# Editing a nanobody against a Syntrophorhabdus tail protein

The target is the tail protein from Syntrophorhabdus sp. PtaB.Bin047.

Target sequence, possibly a single domain: MSIEIADIRDALITQLKADTDITDIFSTRIDYGLGRNITQNMLPSCIRIVQLGRGVTATDAEIEAEFGSGYTWVWAHYRLHVIAIFEQSNEKTAEDAESDYDRKLRKAITKDRELGGLVTDIDIGRTVFRTHPEKDSTHYVILEITALTHERSDVR

Starting nanobody, numbered sequentially along the chain: QVQLVESGGGSVQAGGSLRLSCVASGDTSGISVMGWFRQAPGKEREGVAALLTRLGLPYYADSVKGRFTVSLDNAKNTVYLQMNSLKPEDTALYYCAAALSPDVDEFFGGEIDYWGQGTQVTVSA

The predicted pose of the binder on its target:
């Protein structure tokens, strides 16, 4: 049985919605995916979880095999972004909010690093801060998420 | 592994336009930024445009802002550079570039995971 990146995405959404520091800011506006111009539909703020992909980190040679069959165990990684989007015209207030949201997101995501046992661990990489190139009141806090799994593979 | 293949280069007169294309193939799912660099003879390679692909946010070097537009066709895994109002100073070998990190500042700083082979753009006075 394989793990799907969408299950990890949905588990992250559930975990963020369970954190009151997060929901005090973003309410229930925590969802999957991105439209190309999603900032036009955002009020006052939201979180979006974006799937990037899966890769194999390492292969264990632990094969449960009888004649003509067997399975490989792999360490896989799943890359996602957690993106907070918000409106703020005051530059200092926006910078303070970026730092605050980064801290709160990291705390909420790492509160259960196994996502209820779905994954082995979650690593949060760097946080990237950006403003919209044409509307500098629109801000993005981008967290790089890597979920690590040990899973059975059909590939030998 | 990702392969980037550029096309669309050529020669034009000043004031003209060209559209460059870069087709990405392989495992492109991890790419966060795609864009373009250029290198004129005797100069350092410089960033021209970057697209934070999933948010659809374009960023440009000051020298090309307002004249160049970067865009993406997700269905074709193709990033474009529309170059308008071309100047002789735009003459260069143009490279498609892709990065796994979503940090556009690092992209412009040359932290690139995949490079294309380049396509020549020549602008005559």
């Amino acid at each position: 049985m394989s793990i799907e990146i969408a299950d990890i995405r949905d588990a992250l959404i559930t975990q963020l919605k369970a954190d009151t520091d997060i929901t005090d800011i973003f309410s229930t506006r925590i969802d999957y995916g991105l439209g190309r111009n999603i900032t036009q539909n955002m009020l006052p703020s939201c979180i979006r979880i974006v799937q990037l992909g899966r890769g194999v980190t390492a292969t264990d040679a632990e094969i449960e095999a009888e004649f003509g069959s067997g399975y490989t165990w792999v360490w896989a990684h799943y890359r996602l972004h957690v993106i907070a989007i918000f409106e703020q015209s005051n530059e200092k207030t926006a910078e303070d909010a970026e730092s605050d949201y980064d801290r709160k997101l990291r705390k909420a995501i790492t509160k259960d690093r196994e996502l209820g046992g779905l994954v082995t661990d979650i690593d949060i990489g760097r946080t990237v801060f950006r403003t919209h190139p044409e509307k500098d009141s629109t801000h993005y806090v981008i967290l790089e998420i890597t979920a690590l799994t040990h899973e059975r593979s059909d590939v030998r | 592994q990702v392969q980037l293949v550029e096309s669309g280069g050529g020669s034009v007169q000043a004031g003209g336009s060209l559209r460059l294309s870069c087709v990405a193939s392989g495992d492109t799912s991890g790419i966060s930024v795609m864009g373009w660099f250029r290198q004129a003879p005797g100069k350092e390679r410089e960033g021209v445009a970057a697209l934070l692909t999933r948010l659809g946010l374009p960023y440009y070097a000051d020298s090309v802002k307002g004249r160049f537009t970067v865009s993406l066709d997700n269905a074709k895994n193709t990033v474009y550079l529309q170059m308008n109002s071309l100047k002789p100073e735009d003459t260069a070998l143009y490279y498609c570039a892709a990065a796994l990190s979503p940090d556009v500042d690092e992209f412009f700083g040359g932290e690139i995971d995949y490079w294309g082979q380049g396509t020549q753009v020549t602008v005559s006075a």

All structures and binding effects here were computed, and none was measured.

## 1. p.Ser101Asp and p.Asp103Gly

Flagging p.Ser101Asp with p.Asp103Gly in CDR3: probably far looser than the template (the best design so far, here the starting nanobody). Ser101 had grazed the target's Glu144, while Asp103 formed a salt bridge with its Arg126 and rested on its Val128. The variant could not be placed reliably. Putting an acid beside a glutamate and removing a salt bridge are both plausible causes, and this design could not separate them.

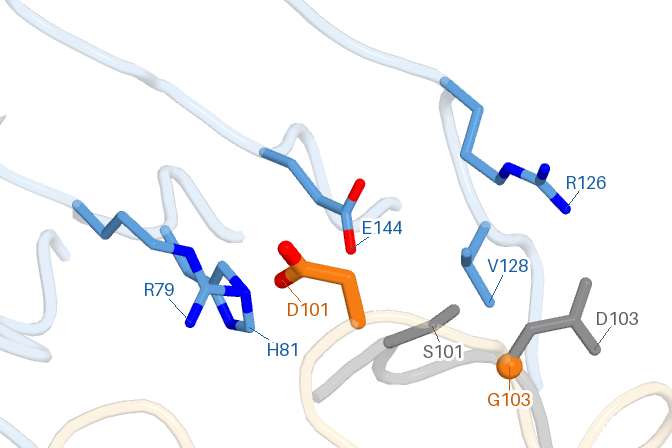
p.Ser101Asp and p.Asp103Gly laid onto the template's pose, with old side chains gray, new ones orange, and target Arg79, His81, Arg126, Val128 and Glu144 blue. Here and below, any dashes link polar atoms that lie close in one sampled model; a bond that most other predictions lack is treated as absent in the text.

## 2. p.Tyr59Phe and p.Glu106Leu

Seemingly, the variant carrying p.Tyr59Phe and p.Glu106Leu had far lower predicted affinity than the template. Tyr59 in CDR2 had lain against target Arg130 and Pro133 and hydrogen-bonded to the backbone of Thr131. Glu106 in CDR3 had paired with target Arg126. The edits removed a hydroxyl and a charge together, so either could have been why no dependable pose emerged.

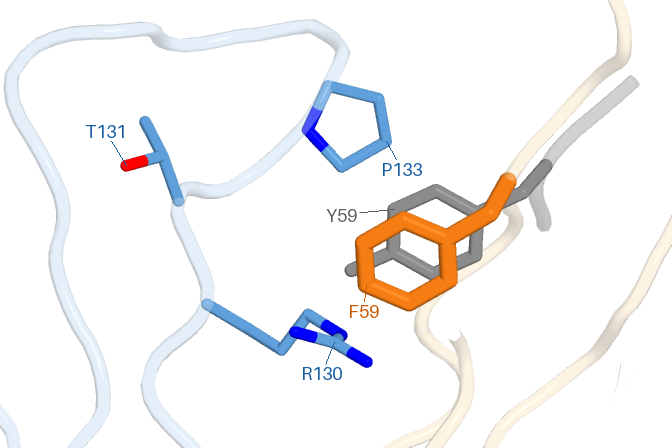
p.Tyr59Phe beside target Arg130, Thr131 and Pro133.

## 3. p.Tyr59His

Assessed p.Tyr59His. Predicted verdict: a large loss, with no trustworthy pose. Histidine is smaller and more polar than tyrosine, so it may have covered target Arg130 and Pro133 poorly, besides falling short of the Thr131 backbone.

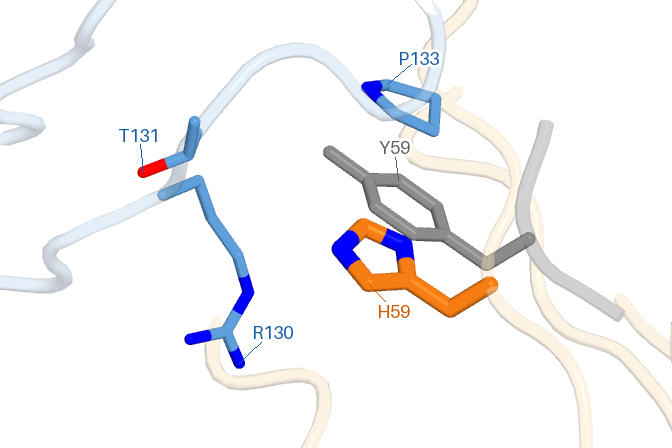
p.Tyr59His with target Arg130, Thr131 and Pro133.

## 4. p.Ser29Trp and p.Tyr59Trp

Flagging p.Ser29Trp with p.Tyr59Trp: probably much looser than the template. Ser29 in CDR1 had only brushed target Leu52 and Gly53, whereas Tyr59 fitted against target Arg130 and Pro133. The model found no convincing placement. Tryptophan could have been too bulky at either site.

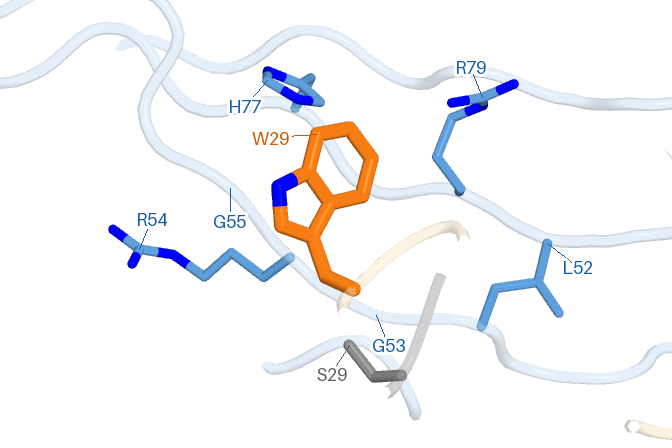
p.Ser29Trp near target Leu52, Gly53, Arg54, Gly55, His77 and Arg79.

## 5. p.Pro102Tyr

The p.Pro102Tyr variant's computed affinity seemed far below the template's, and its pose was unresolved. Pro102 in CDR3 had nestled against four target strand residues: His81, Val128, Ile142 and Glu144. Proline is compact and restricts the backbone, so tyrosine may have both crowded this spot and loosened the loop.

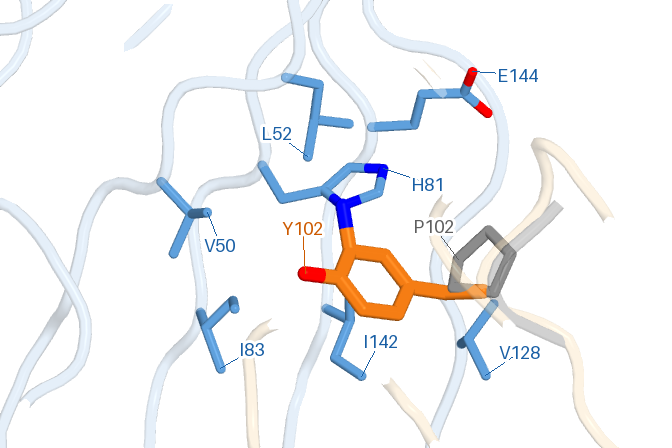
p.Pro102Tyr among target Val50, Leu52, His81, Ile83, Val128, Ile142 and Glu144.

## 6. p.Gly30Asn

Assessed p.Gly30Asn. Predicted verdict: a gain. Gly30 in CDR1 had offered only a backbone hydrogen bond to target Arg79. Asn30 made light contact with the target's Leu52, Gly53, Arg54 and Arg79. A small, neutral amide plausibly added surface without repelling those arginines, although such faint contacts explain the gain only partly. This design became the template.

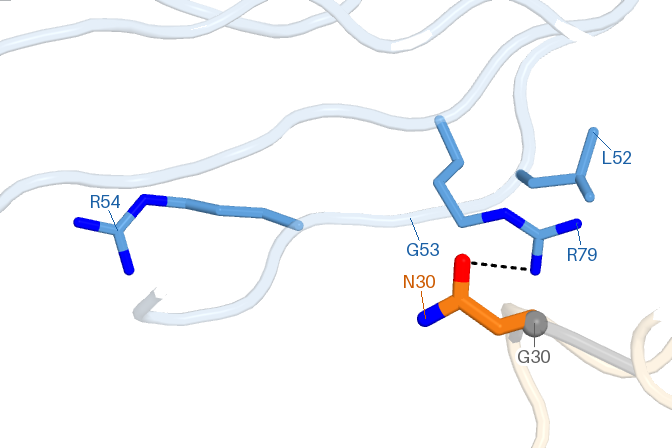
p.Gly30Asn beside target Leu52, Gly53, Arg54 and Arg79.

## 7. p.Ser29Leu

Flagging p.Ser29Leu: probably looser than the template. Leu29 skimmed target Leu52 and Gly53 just as serine had, so the larger side chain bought no extra packing. Meanwhile, the binder's Leu57 lost contact with target His132, which may reflect a small shift in how the nanobody sat. Ser29 stayed.

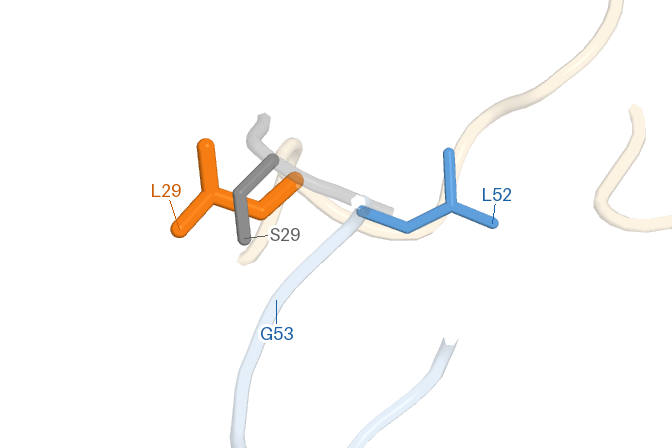
p.Ser29Leu next to target Leu52 and Gly53.

## 8. p.Val33Thr and p.Gly56Asn

With p.Val33Thr in CDR1 and p.Gly56Asn in CDR2, predicted affinity seemed about the same as the template's. Neither position touched the target consistently before or after, which probably explains why the added polar groups mattered so little. Neither edit was carried forward.

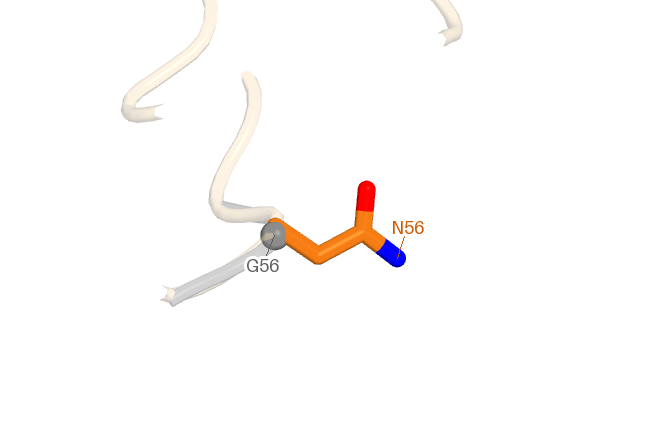
p.Gly56Asn, with no target residue close enough to draw.

## 9. p.Leu100Arg

Assessed p.Leu100Arg. Predicted verdict: a loss. Leu100 in CDR3 had hydrogen-bonded to target Arg79 through its backbone. Arg100 brought a positive charge close to that same arginine, making repulsion the likely cause. The template kept leucine.

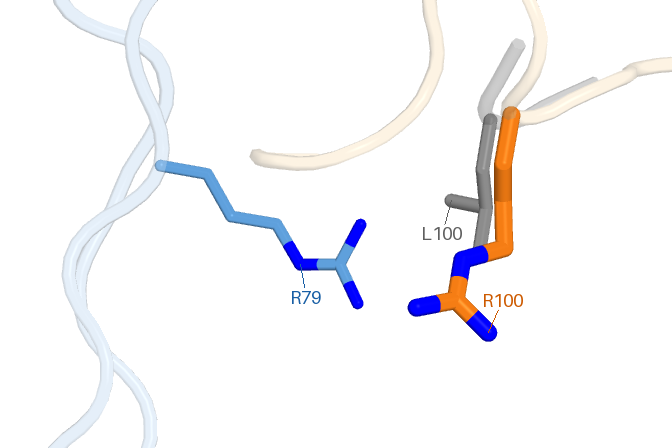
p.Leu100Arg near target Arg79.

## 10. p.Thr28Ile and p.Ser29Leu

Flagging p.Thr28Ile with p.Ser29Leu: probably looser than the template. Position 28 in CDR1 had no lasting target contact as either residue. Leu29 grazed only target Leu52, where serine had also reached Gly53. The binder's Pro102 picked up contact with target Val128, evidently too little to compensate. Since p.Ser29Leu alone had also been unfavorable, it was the likelier cause.

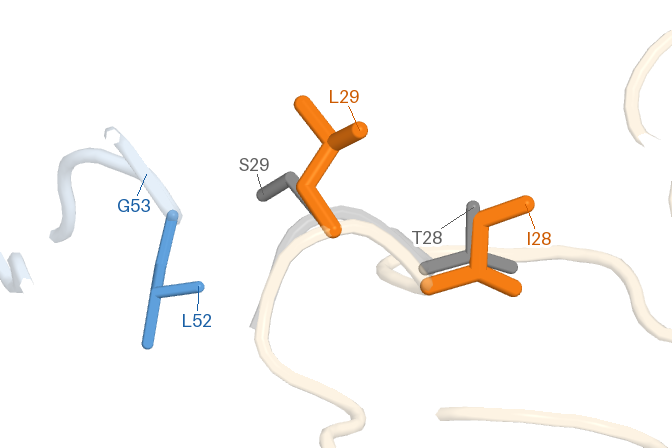
p.Thr28Ile and p.Ser29Leu with target Leu52 and Gly53.

## 11. p.Asn30Ser and p.Leu55Ile

Seemingly, p.Asn30Ser with p.Leu55Ile left predicted affinity far below the template's, and no credible pose remained. Asn30 had lightly touched target residues 52 to 54 and Arg79. Leu55 in CDR2 had packed against target Leu34, Ile83 and Tyr140. Serine has less reach than asparagine, and isoleucine branches closer to the backbone than leucine, so either edit could have spoiled the fit.

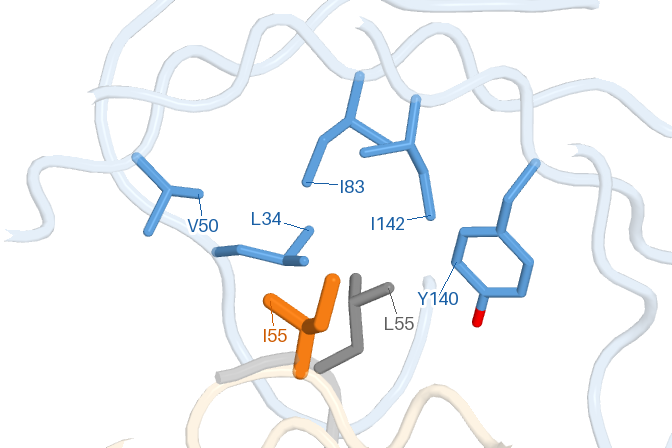
p.Leu55Ile among target Leu34, Val50, Ile83, Tyr140 and Ile142.

## 12. p.Arg54Tyr

Assessed p.Arg54Tyr. Predicted verdict: a gain. The binder's Arg54 in CDR2 had leaned on target Val50 and Leu52, a hydrophobic patch with little to offer its charge. Tyr54 kept both contacts, extended onto target His81 and Ile83, and hydrogen-bonded to His81. A ring with a polar tip apparently suited this greasy surface bordered by histidine.

Elsewhere, the binder's Pro102 gained packing on target Val128, while its Leu55 gave up target Ile83. This design became the template.

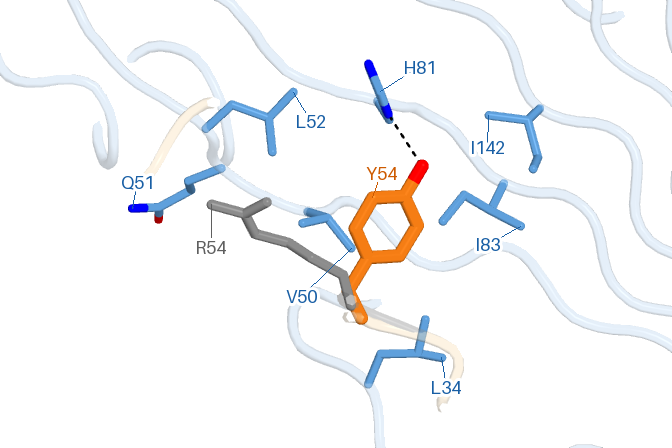
p.Arg54Tyr with target Leu34, Val50, Gln51, Leu52, His81, Ile83 and Ile142.

## 13. p.Asp103Thr

Flagging p.Asp103Thr: probably far looser than the template, and without a reliable pose. In this template, Asp103 rested on target Val128 but no longer formed a steady salt bridge with Arg126. That contact alone does not explain so large a drop. Aspartate may have supported the shape of CDR3 or supplied longer-range attraction to the target's arginines.

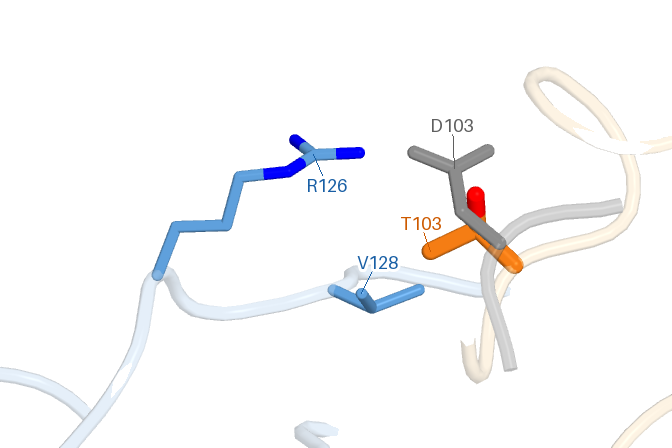
p.Asp103Thr laid onto the template's pose, near target Arg126 and Val128.

## 14. p.Tyr59Phe

The p.Tyr59Phe variant's computed affinity seemed level with the template's. Phe59 retained the packing on target Arg130 and Pro133 but lost the hydrogen bond to Thr131. Taken with the histidine result, this suggested that the six-membered ring mattered more than the hydroxyl. It also pointed toward p.Glu106Leu as the trouble in design 2, although the template had changed since then. Tyr59 stayed.

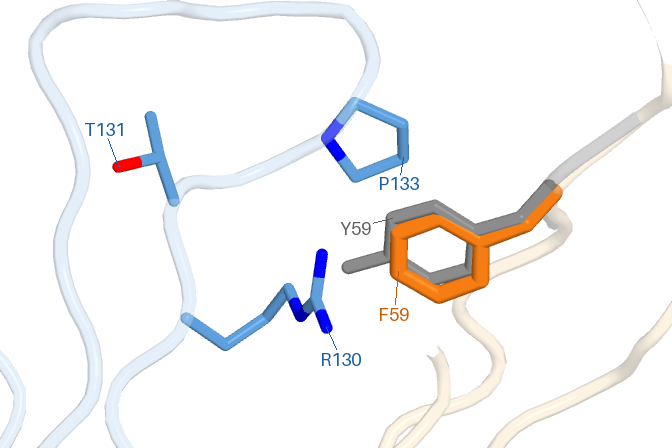
p.Tyr59Phe against target Arg130, Thr131 and Pro133.

## 15. p.Thr28Ile and p.Thr53Val

Assessed p.Thr28Ile with p.Thr53Val. Predicted verdict: a gain. Ile28, like the threonine before it, made no persistent target contact. Val53 in CDR2 just reached target Arg36, where threonine had had no regular partner, and the binder's Asn30 lost its packing on target Arg79.

These contacts do not account for the improvement. Both edits replaced a hydroxyl with hydrocarbon and might have helped the loops settle, but neither was tested alone. Both entered the template.

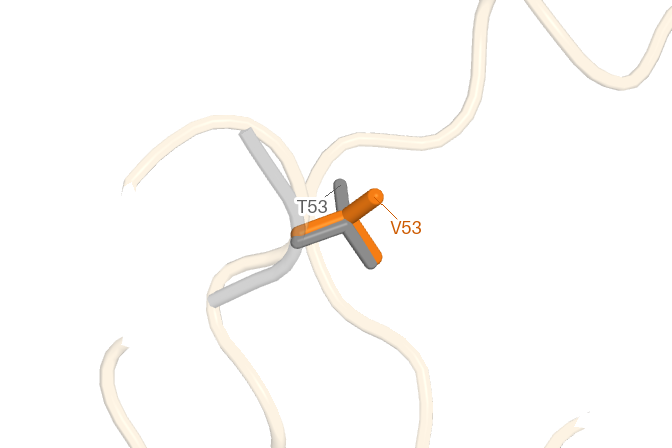
p.Thr53Val, with no target residue near enough to be shown.

## 16. p.Ser32Arg

Flagging p.Ser32Arg: probably much looser than the template. Ser32 in CDR1 had sat at the edge of contact with target Leu52 and His81. The variant could not be positioned with confidence. A long, positive side chain may have lacked room there, or been repelled by the target's nearby Arg79.

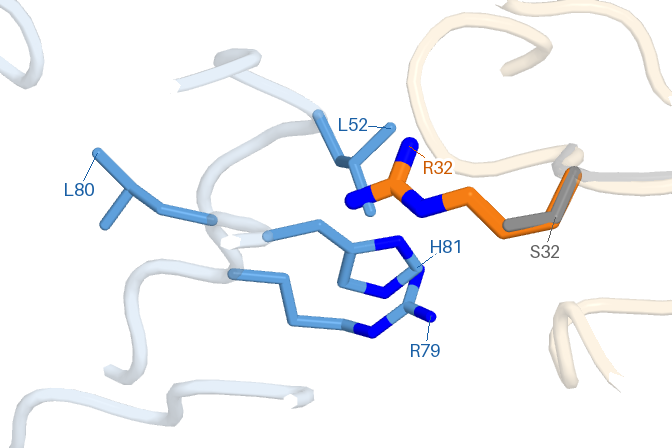
p.Ser32Arg laid onto the template's pose, with target Leu52, Arg79, Leu80 and His81.

## 17. p.Ser29Arg and p.Leu52Gly

Seemingly, the variant with p.Ser29Arg and p.Leu52Gly had far lower predicted affinity than the template, and its placement was uncertain. Ser29 had by now formed a hydrogen bond to the backbone of the target's Leu52. The binder's own Leu52, in CDR2, had lightly touched target Arg130 and Ile142. Arginine may have disrupted that hydrogen bond, and glycine may have left a gap or a floppier loop. Their effects could not be separated.

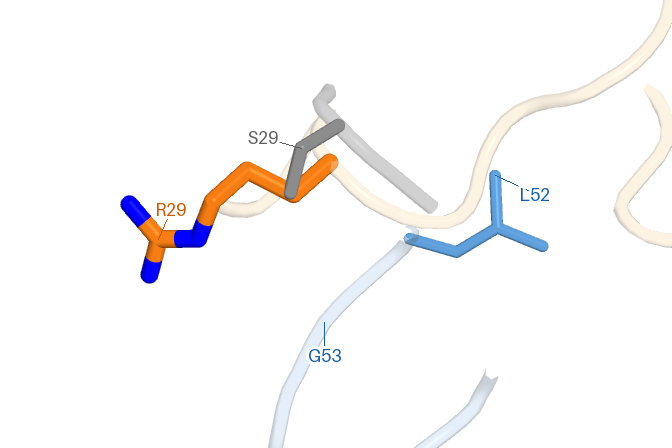
p.Ser29Arg laid onto the template's pose, beside target Leu52 and Gly53.

## The best design

Design 15 was the best overall, carrying p.Thr28Ile, p.Gly30Asn, p.Thr53Val and p.Arg54Tyr. It was predicted to bind far better than the starting nanobody, with a confidently modelled interface.

Final sequence: QVQLVESGGGSVQAGGSLRLSCVASGDISNISVMGWFRQAPGKEREGVAALLVYLGLPYYADSVKGRFTVSLDNAKNTVYLQMNSLKPEDTALYYCAAALSPDVDEFFGGEIDYWGQGTQVTVSA

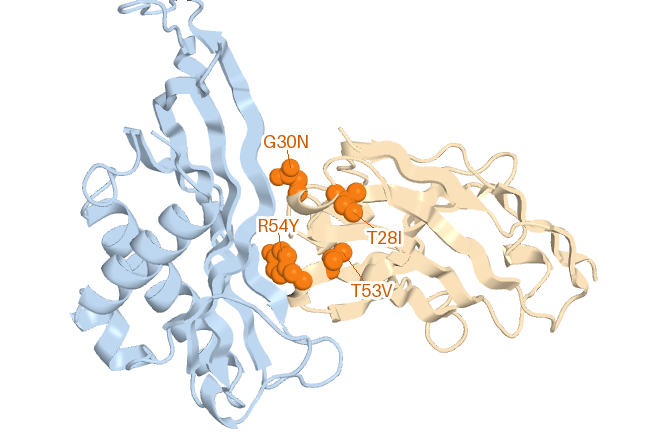
The whole final complex, with the target pale blue, the binder pale orange, and side chains that differ from the start as orange spheres.

## What this target wants from a binder

The predictions favored aromatic and hydrophobic side chains in CDR2. Tyr54 covered target Val50, Leu52, His81 and Ile83 and hydrogen-bonded to His81. Leu55 met target Leu34 and Tyr140, while Leu57 met target His132, Pro133 and Tyr140. At binder position 59, tyrosine and phenylalanine served about equally against target Arg130 and Pro133.

In CDR3, they favored compact Pro102 against the target's strands, followed by an acidic stretch. Asp103 rested on target Val128, Val104 packed against target Arg130, and Asp105 and Glu106 formed salt bridges with target Arg130 and Arg126, respectively.

In CDR1, they favored small, neutral, polar residues. In the final model, Ser29 hydrogen-bonded to the backbone of target Leu52, and Asn30 bonded to target Arg79 through both backbone and side chain. The binder's Leu100 added another backbone bond to that arginine. Ile28 and Val53 were favored as a pair, for unclear reasons.

The predictions argued against arginine near target Arg79, as at binder positions 32 and 100. They also disfavored larger side chains at 29 and 102, histidine at 59, and replacing the acid at 103 or, less certainly, at 106.